The surface this binder covers is a stretch of β-strands and adjoining loops, with hydrophobic and charged side chains, on a DUF1330 domain-containing protein from Pseudomonadota.

Target: MIFFVDEKIEDYARFCEWFNTEAVSQLEALGGKVLVQGVNSEDEQNLRLVMELPDSETLERLVTDPEFTAARVSAGVHVDTTVLTVLKD

Starting minibinder, 64 residues: SLFIRRAESIIDDLQRAADAGDPRGTKAAAIELLNQGIKDERLLRRIGIIVRDHQREQEAAAAA

Predicted structure:
Amino acid sequence: MIFFVDEKIEDYARFCEWFNTEAVSQLEALGGKVLVQGVNSEDEQNLRLVMELPDSETLERLVTDPEFTAARVSAGVHVDTTVLTVLKD
Amino acid sequence: SLFIRRAESIIDDLQRAADAGDPRGTKAAAIELLNQGIKDERLLRRIGIIVRDHQREQEAAAAA
Repeated sequence: MIFFVDEKIEDYARFCEWFNTEAVSQLEALGGKVLVQGVNSEDEQNLRLVMELPDSETLERLVTDPEFTAARVSAGVHVDTTVLTVLKD
Repeated sequence: SLFIRRAESIIDDLQRAADAGDPRGTKAAAIELLNQGIKDERLLRRIGIIVRDHQREQEAAAAA
């Protein structure tokens, strides 16, 4: 199951310090994978992600986990700006 | 529409980079597409399948 993330972040380098270690590990432990990671070159606070997870249940478990939300906030994610687009199989 | 045609042209560039086995070019093209603000599910599906299949091919090649 492929999904897309569009969100505002404080700073891409700060986001990457957390994401490239902690978040990627957590995603892979859930059977997932990061496919694309980057920012808009004209707005480096606009994060774009494309990721995979095994199913919608796993995605819901991750996005409703308060520890994961807290980690995203600590990494500088503006969690109220997140647009999540899920592709149906 | 002009927006859809532009998006389809960039998706063609994405597909060419993926077919060439170019991980940097593929990811750069995918980011450029997403930065266009694409919300159309059909176009997003094309992008998602290309980058997923590319990643799987890269992993298969590394495992060989």

All structures and binding effects here are computed, and only experiments could confirm them. Each step makes one mutation in the binder and compares the result with the working design, the best variant so far.

## Step 1: Position 45

Q: Does aspartate in place of Arg45 hurt binding?

A: Yes, predicted binding suffers greatly. Both helix 3 residues touch target Leu87, but only arginine hydrogen-bonds to the backbone of target Lys88. The short, acidic aspartate probably cannot replace that donor.

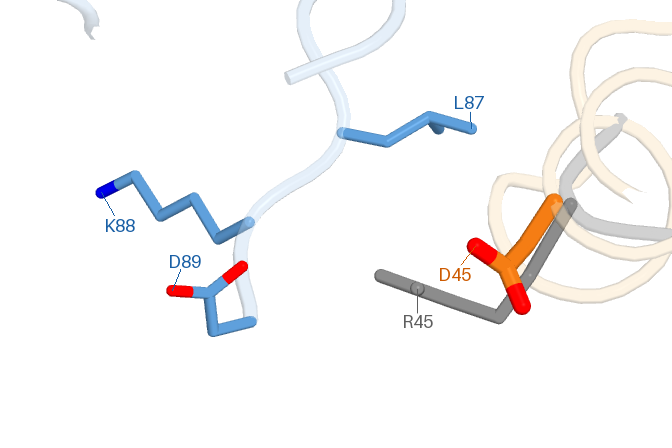
Aspartate (orange) in place of Arg45 (gray), with target Leu87, Lys88 and Asp89 (blue). In every panel, a dashed line is a polar contact in that particular model; the text counts only contacts that most of the models share.

## Step 2: Position 34

Q: What does tryptophan in place of Leu34 do to binding?

A: It sharply weakens predicted binding. Leucine, on helix 2, rests against target Phe4 and Arg48. Tryptophan also reaches target Val5, Leu49 and Val50, but may be too bulky to fit comfortably.

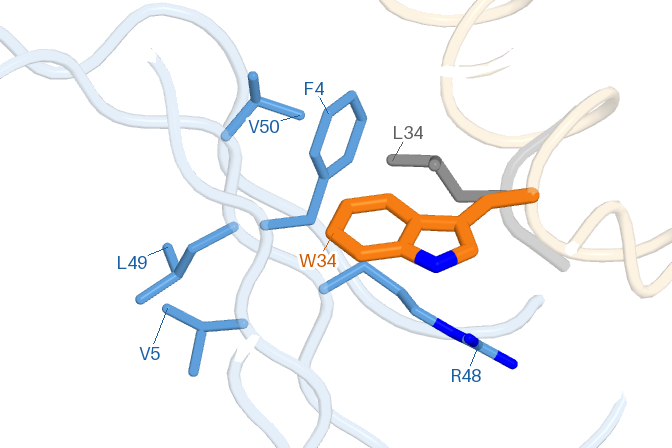
Tryptophan in place of Leu34, with target Phe4, Arg48 and Val50.

## Step 3: Position 55

Q: Is the variant with glutamate in place of Gln55 a better binder than the working design?

A: No, they are predicted to be on par. These similarly shaped helix 3 side chains both lie against target Leu35.

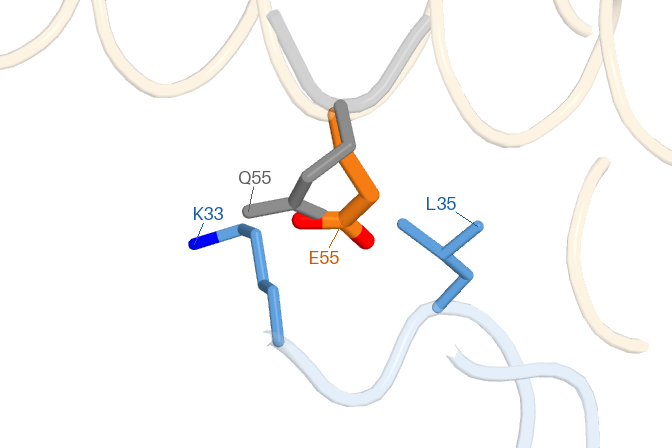
Glutamate in place of Gln55, with target Lys33 and Leu35.

## Step 4: Position 39

Q: Evaluate arginine in place of Lys39: better binder, worse binder, or equivalent?

A: Equivalent, by prediction. This loop position stays positive, and neither residue makes lasting contact with the target.

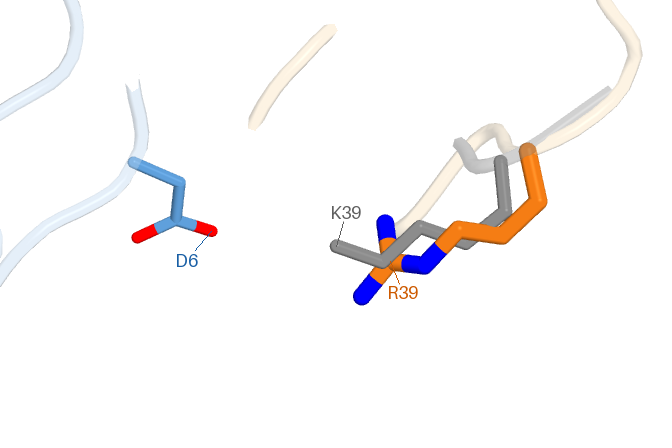
Arginine in place of Lys39, with target Asp6.

## Step 5: Position 31

Q: Does the design bind better with methionine in place of Ile31?

A: Yes, modelled binding is better. Methionine, on helix 2, keeps isoleucine's contacts with target Val36 and Gly38 and adds Val39 and Arg48, while binder Leu34 gains target Val50. The flexible, unbranched chain probably follows the strands more closely. Met31 joins the working design.

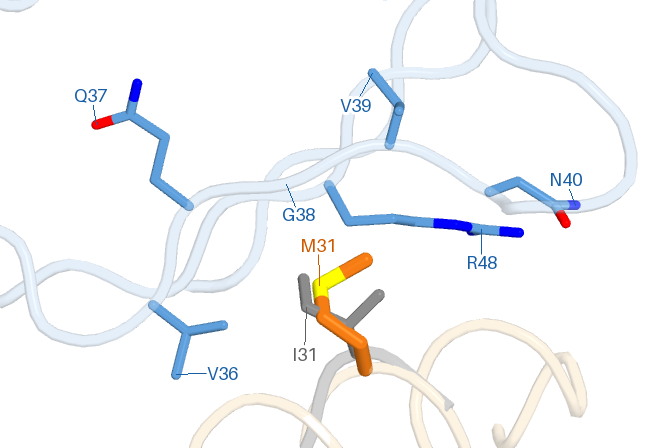
Methionine in place of Ile31, with target Val36, Gly38, Val39 and Arg48.

## Step 6: Position 55

Q: Could aspartate in place of Gln55 boost binding?

A: No, binding is expected to stay level. Aspartate keeps the contacts with target Lys33 and Leu35 and forms a salt bridge to that lysine. Binder Glu59 stops packing against the same lysine, perhaps offsetting the gain.

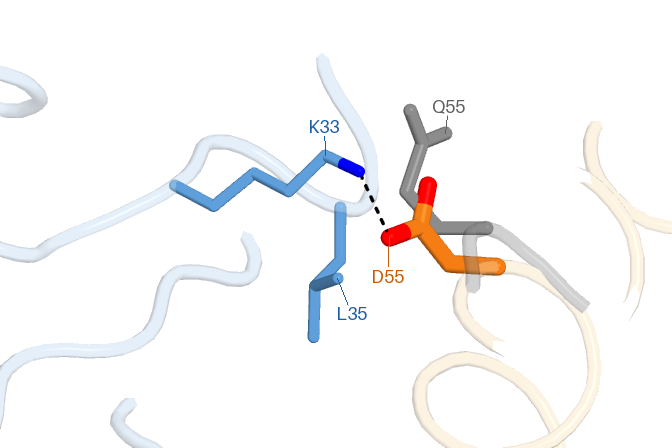
Aspartate in place of Gln55, with target Lys33 and Leu35.

## Step 7: Position 55

Q: Does tyrosine in place of Gln55 hurt binding?

A: Yes, it hurts predicted binding. Tyrosine keeps target Leu35 but loses Lys33. Binder Ala30 also leaves target Val36 while binder Leu44 gains target Thr85, suggesting that the large ring shifts the helices.

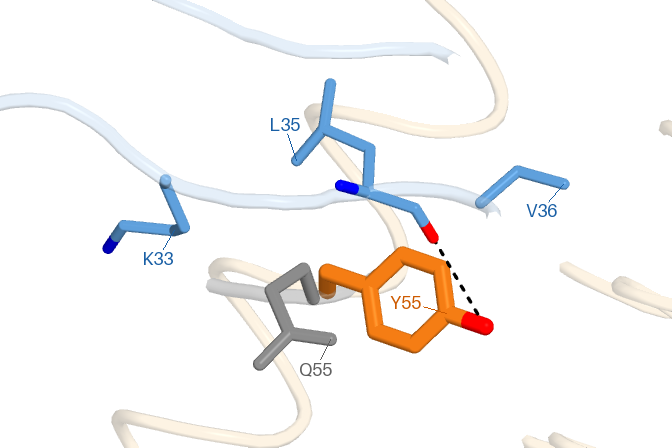
Tyrosine in place of Gln55, with target Lys33, Leu35 and Val36.

## Step 8: Position 48

Q: What does alanine in place of Gly48 do to binding?

A: Nothing notable; computed binding holds steady. Glycine, on helix 3, only grazes target Ile2, Phe4 and Leu35. Alanine's methyl group settles against the first two, with no evident benefit.

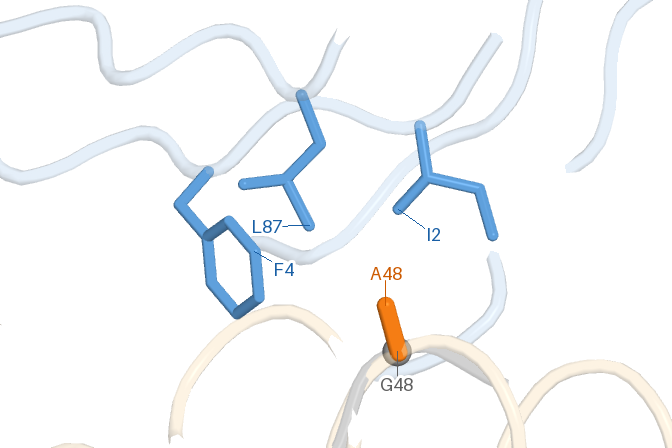
Alanine in place of Gly48, with target Ile2, Phe4 and Leu87.

## Step 9: Position 31

Q: Does glutamine in place of Met31 make a better binder than the working design?

A: No, it is predicted to be poorer. Packing against target Val36, Gly38, Val39 and Arg48 gives way to a hydrogen bond with the Gln37 backbone. Other contacts rearrange: binder Leu34 loses target Phe4, and binder Asn35 trades target Asn40 for hydrogen bonds to Ser41. The polar gains apparently cannot repay the lost packing.

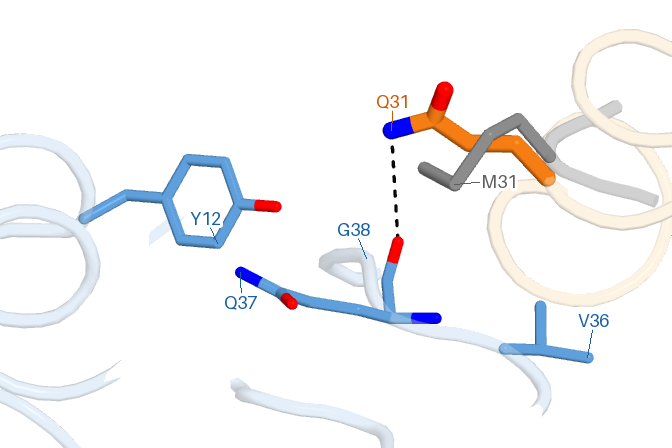
Glutamine in place of Met31, with the old binder overlaid on the new pose and target Val36, Gln37 and Gly38.

## Step 10: Position 52

Q: Evaluate glutamine in place of Arg52: better, worse, or equivalent?

A: Worse, by prediction. Arginine, on helix 3, lies against target Ile2 and Glu52. Glutamine keeps the former and hydrogen-bonds to the latter, but binder Arg56 loses its salt bridge to target Glu52, a plausible source of the penalty.

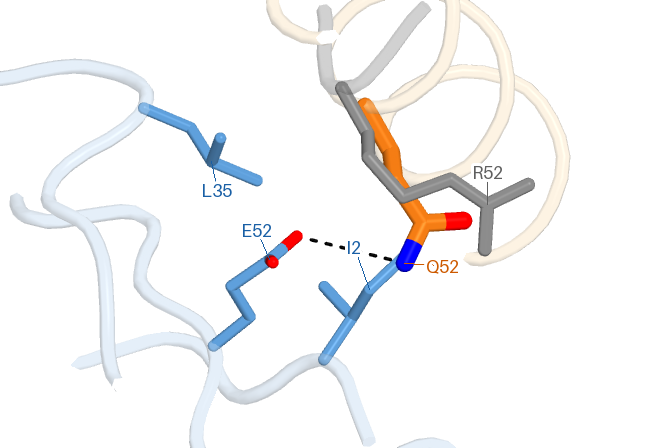
Glutamine in place of binder Arg52, with target Ile2, Leu35 and Glu52.

## Step 11: Position 59

Q: Does the design bind better with tyrosine in place of Glu59?

A: No, modelled binding is worse. Glutamate, on helix 3, forms a salt bridge with target Lys33, whereas uncharged tyrosine finds no stable partner. A new hydrogen bond from binder Gln55 to the target Val34 backbone seems insufficient compensation.

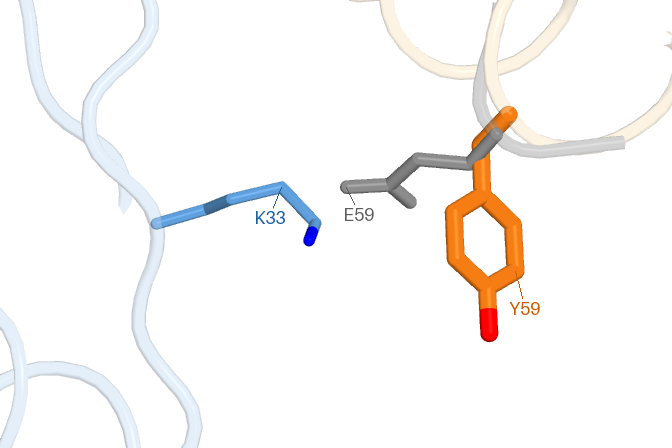
Tyrosine in place of Glu59, with target Lys33.

## Step 12: Position 44

Q: Could tryptophan in place of Leu44 boost binding?

A: No, it is expected to reduce binding greatly. Tryptophan keeps this helix 3 position's contact with target Phe4 and adds Thr85. The contacts alone do not explain the drop, though crowding is possible.

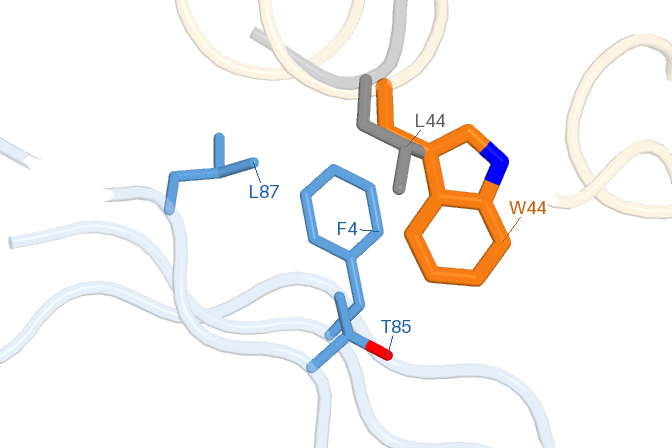
Tryptophan in place of Leu44, with target Phe4, Thr85 and Leu87.

## Step 13: Position 35

Q: Does arginine in place of Asn35 hurt binding?

A: Yes, predicted binding falls steeply. Asparagine, on helix 2, nestles against target Asn40, while arginine merely brushes Asn40, Ser41 and Glu42, perhaps being too long for this loop. Binder Leu34 also loses target Val50, although binder Arg52 gains a salt bridge to target Asp89.

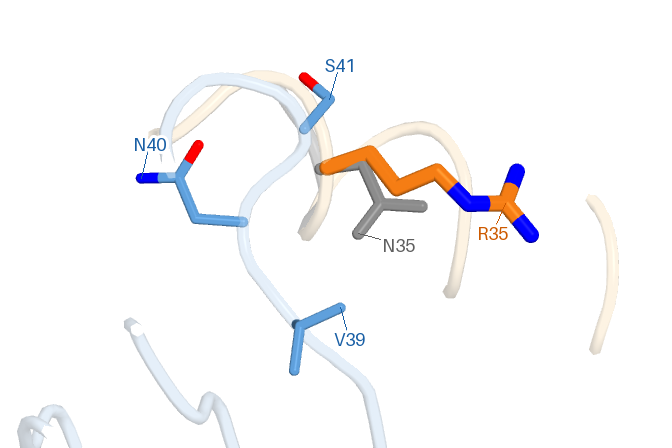
Arginine in place of Asn35, with the old binder overlaid on the new pose and target Val39, Asn40 and Ser41.

## Step 14: Position 31

Q: What does alanine in place of Met31 do to binding?

A: It greatly weakens predicted binding. A methyl group probably cannot span target Val36, Gly38, Val39 and Arg48 as methionine does. The variant cannot be placed reliably on the target, so its contacts are uncertain.

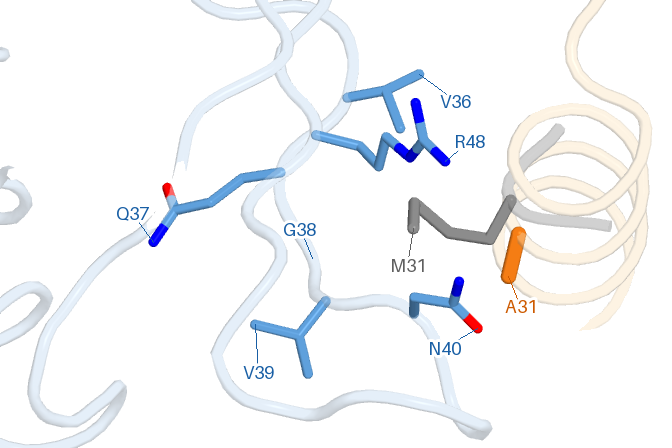
Alanine in place of Met31, with the variant overlaid on the earlier pose and target Val36, Gly38, Val39 and Arg48.

## Step 15: Position 55

Q: Is the version with valine in place of Gln55 a better binder than the working design?

A: Yes, it is predicted to be the better binder. Both residues touch target Lys33 and Leu35, so the contacts leave the reason open. Compact, nonpolar valine may better suit the leucine and the lysine's hydrocarbon stem. Val55 is carried forward.

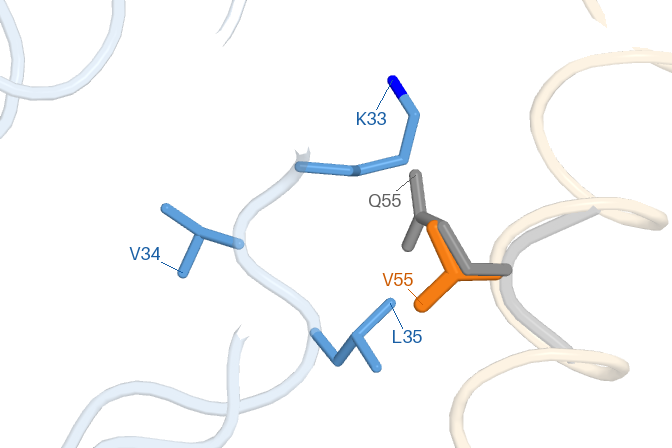
Valine in place of Gln55, with target Lys33, Val34 and Leu35.

## Step 16: Position 48

Q: Evaluate methionine in place of Gly48: better, worse, or equivalent?

A: Much worse, as computed. Where glycine hardly meets the target, methionine presses on its Ile2, Phe3, Phe4 and Leu87. Binder Leu34 loses target Val50 and binder Val55 loses target Lys33, suggesting that the added bulk acts as a wedge.

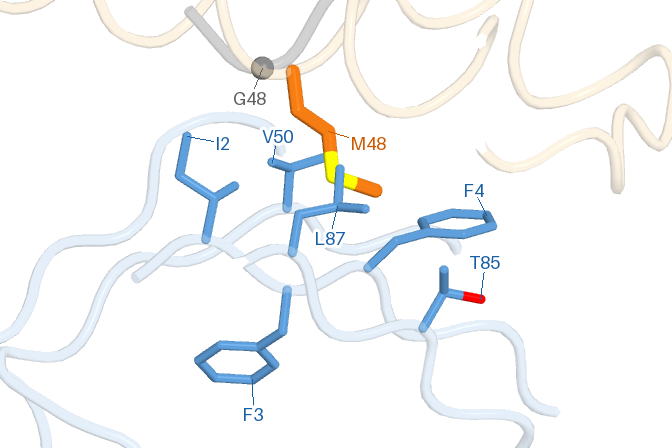
Methionine in place of Gly48, with target Ile2, Phe3, Phe4 and Leu87.

## Step 17: Position 31

Q: Does the design bind better with phenylalanine in place of Met31?

A: No, modelled binding is far worse. Phenylalanine touches target Val36, Gln37 and Gly38 but loses Val39 and Arg48, and binder Lys27 loses its hydrogen bond to the target Gln37 backbone. A rigid ring probably cannot follow methionine's path.

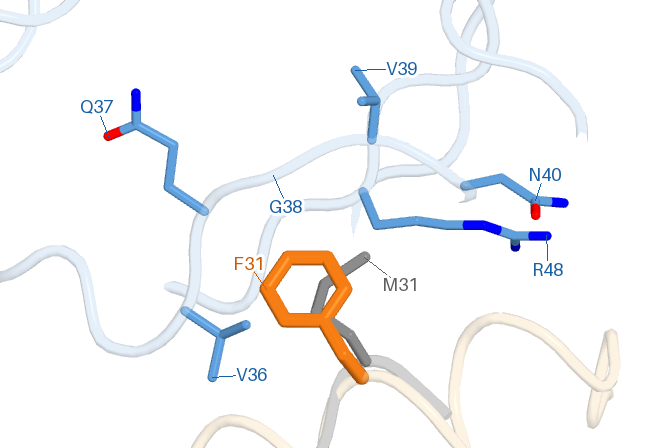
Phenylalanine in place of Met31, with target Val36, Gln37, Gly38, Val39 and Arg48.

## Step 18: Position 27

Q: Could histidine in place of Lys27 boost binding?

A: Yes, it is expected to boost binding. Both helix 2 residues hydrogen-bond to the target Gln37 backbone, so the contacts do not explain the gain. Histidine may hold that bond with less loss of flexibility. His27 is kept.

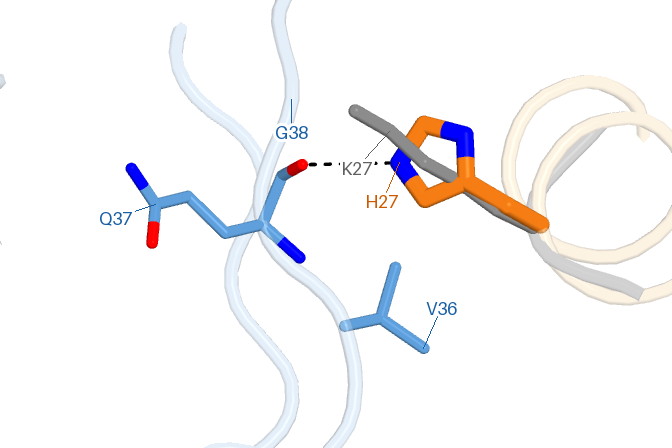
Histidine in place of Lys27, with target Val36, Gln37 and Gly38.

## What this target wants

The best design overall carries His27, Met31 and Val55. It is predicted to bind far better than the start, with a confidently modelled interface.

Final sequence: SLFIRRAESIIDDLQRAADAGDPRGTHAAAMELLNQGIKDERLLRRIGIIVRDHVREQEAAAAA

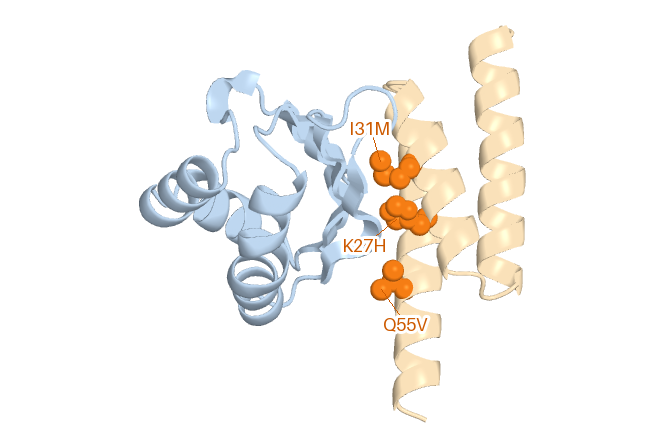
The final complex, with the target pale blue, the binder pale orange and side chains that differ from the start as orange spheres.

The predictions favor a hydrophobic center of moderately sized side chains: flexible Met31 across target Val36, Gly38, Val39 and Arg48, Leu34 and Leu44 on target Phe4, and compact Val55 beside target Leu35. Binder Ala30 and Val51, never varied, cover target Val36.

Around that center, they favor polar partners: His27 for the target Gln37 backbone, Asn35 for target Asn40 and Arg48, Arg45 for the target Lys88 backbone, Arg52 and Arg56 for target Glu52, and Glu59 for target Lys33.

They disfavor disrupting those pairings, as well as tryptophan at binder position 34 or 44, tyrosine at 55, and a tiny, polar or aromatic residue at 31. Binder position 48 is best kept as small as glycine or alanine, since on this surface extra contacts appear to help only when the side chain fits.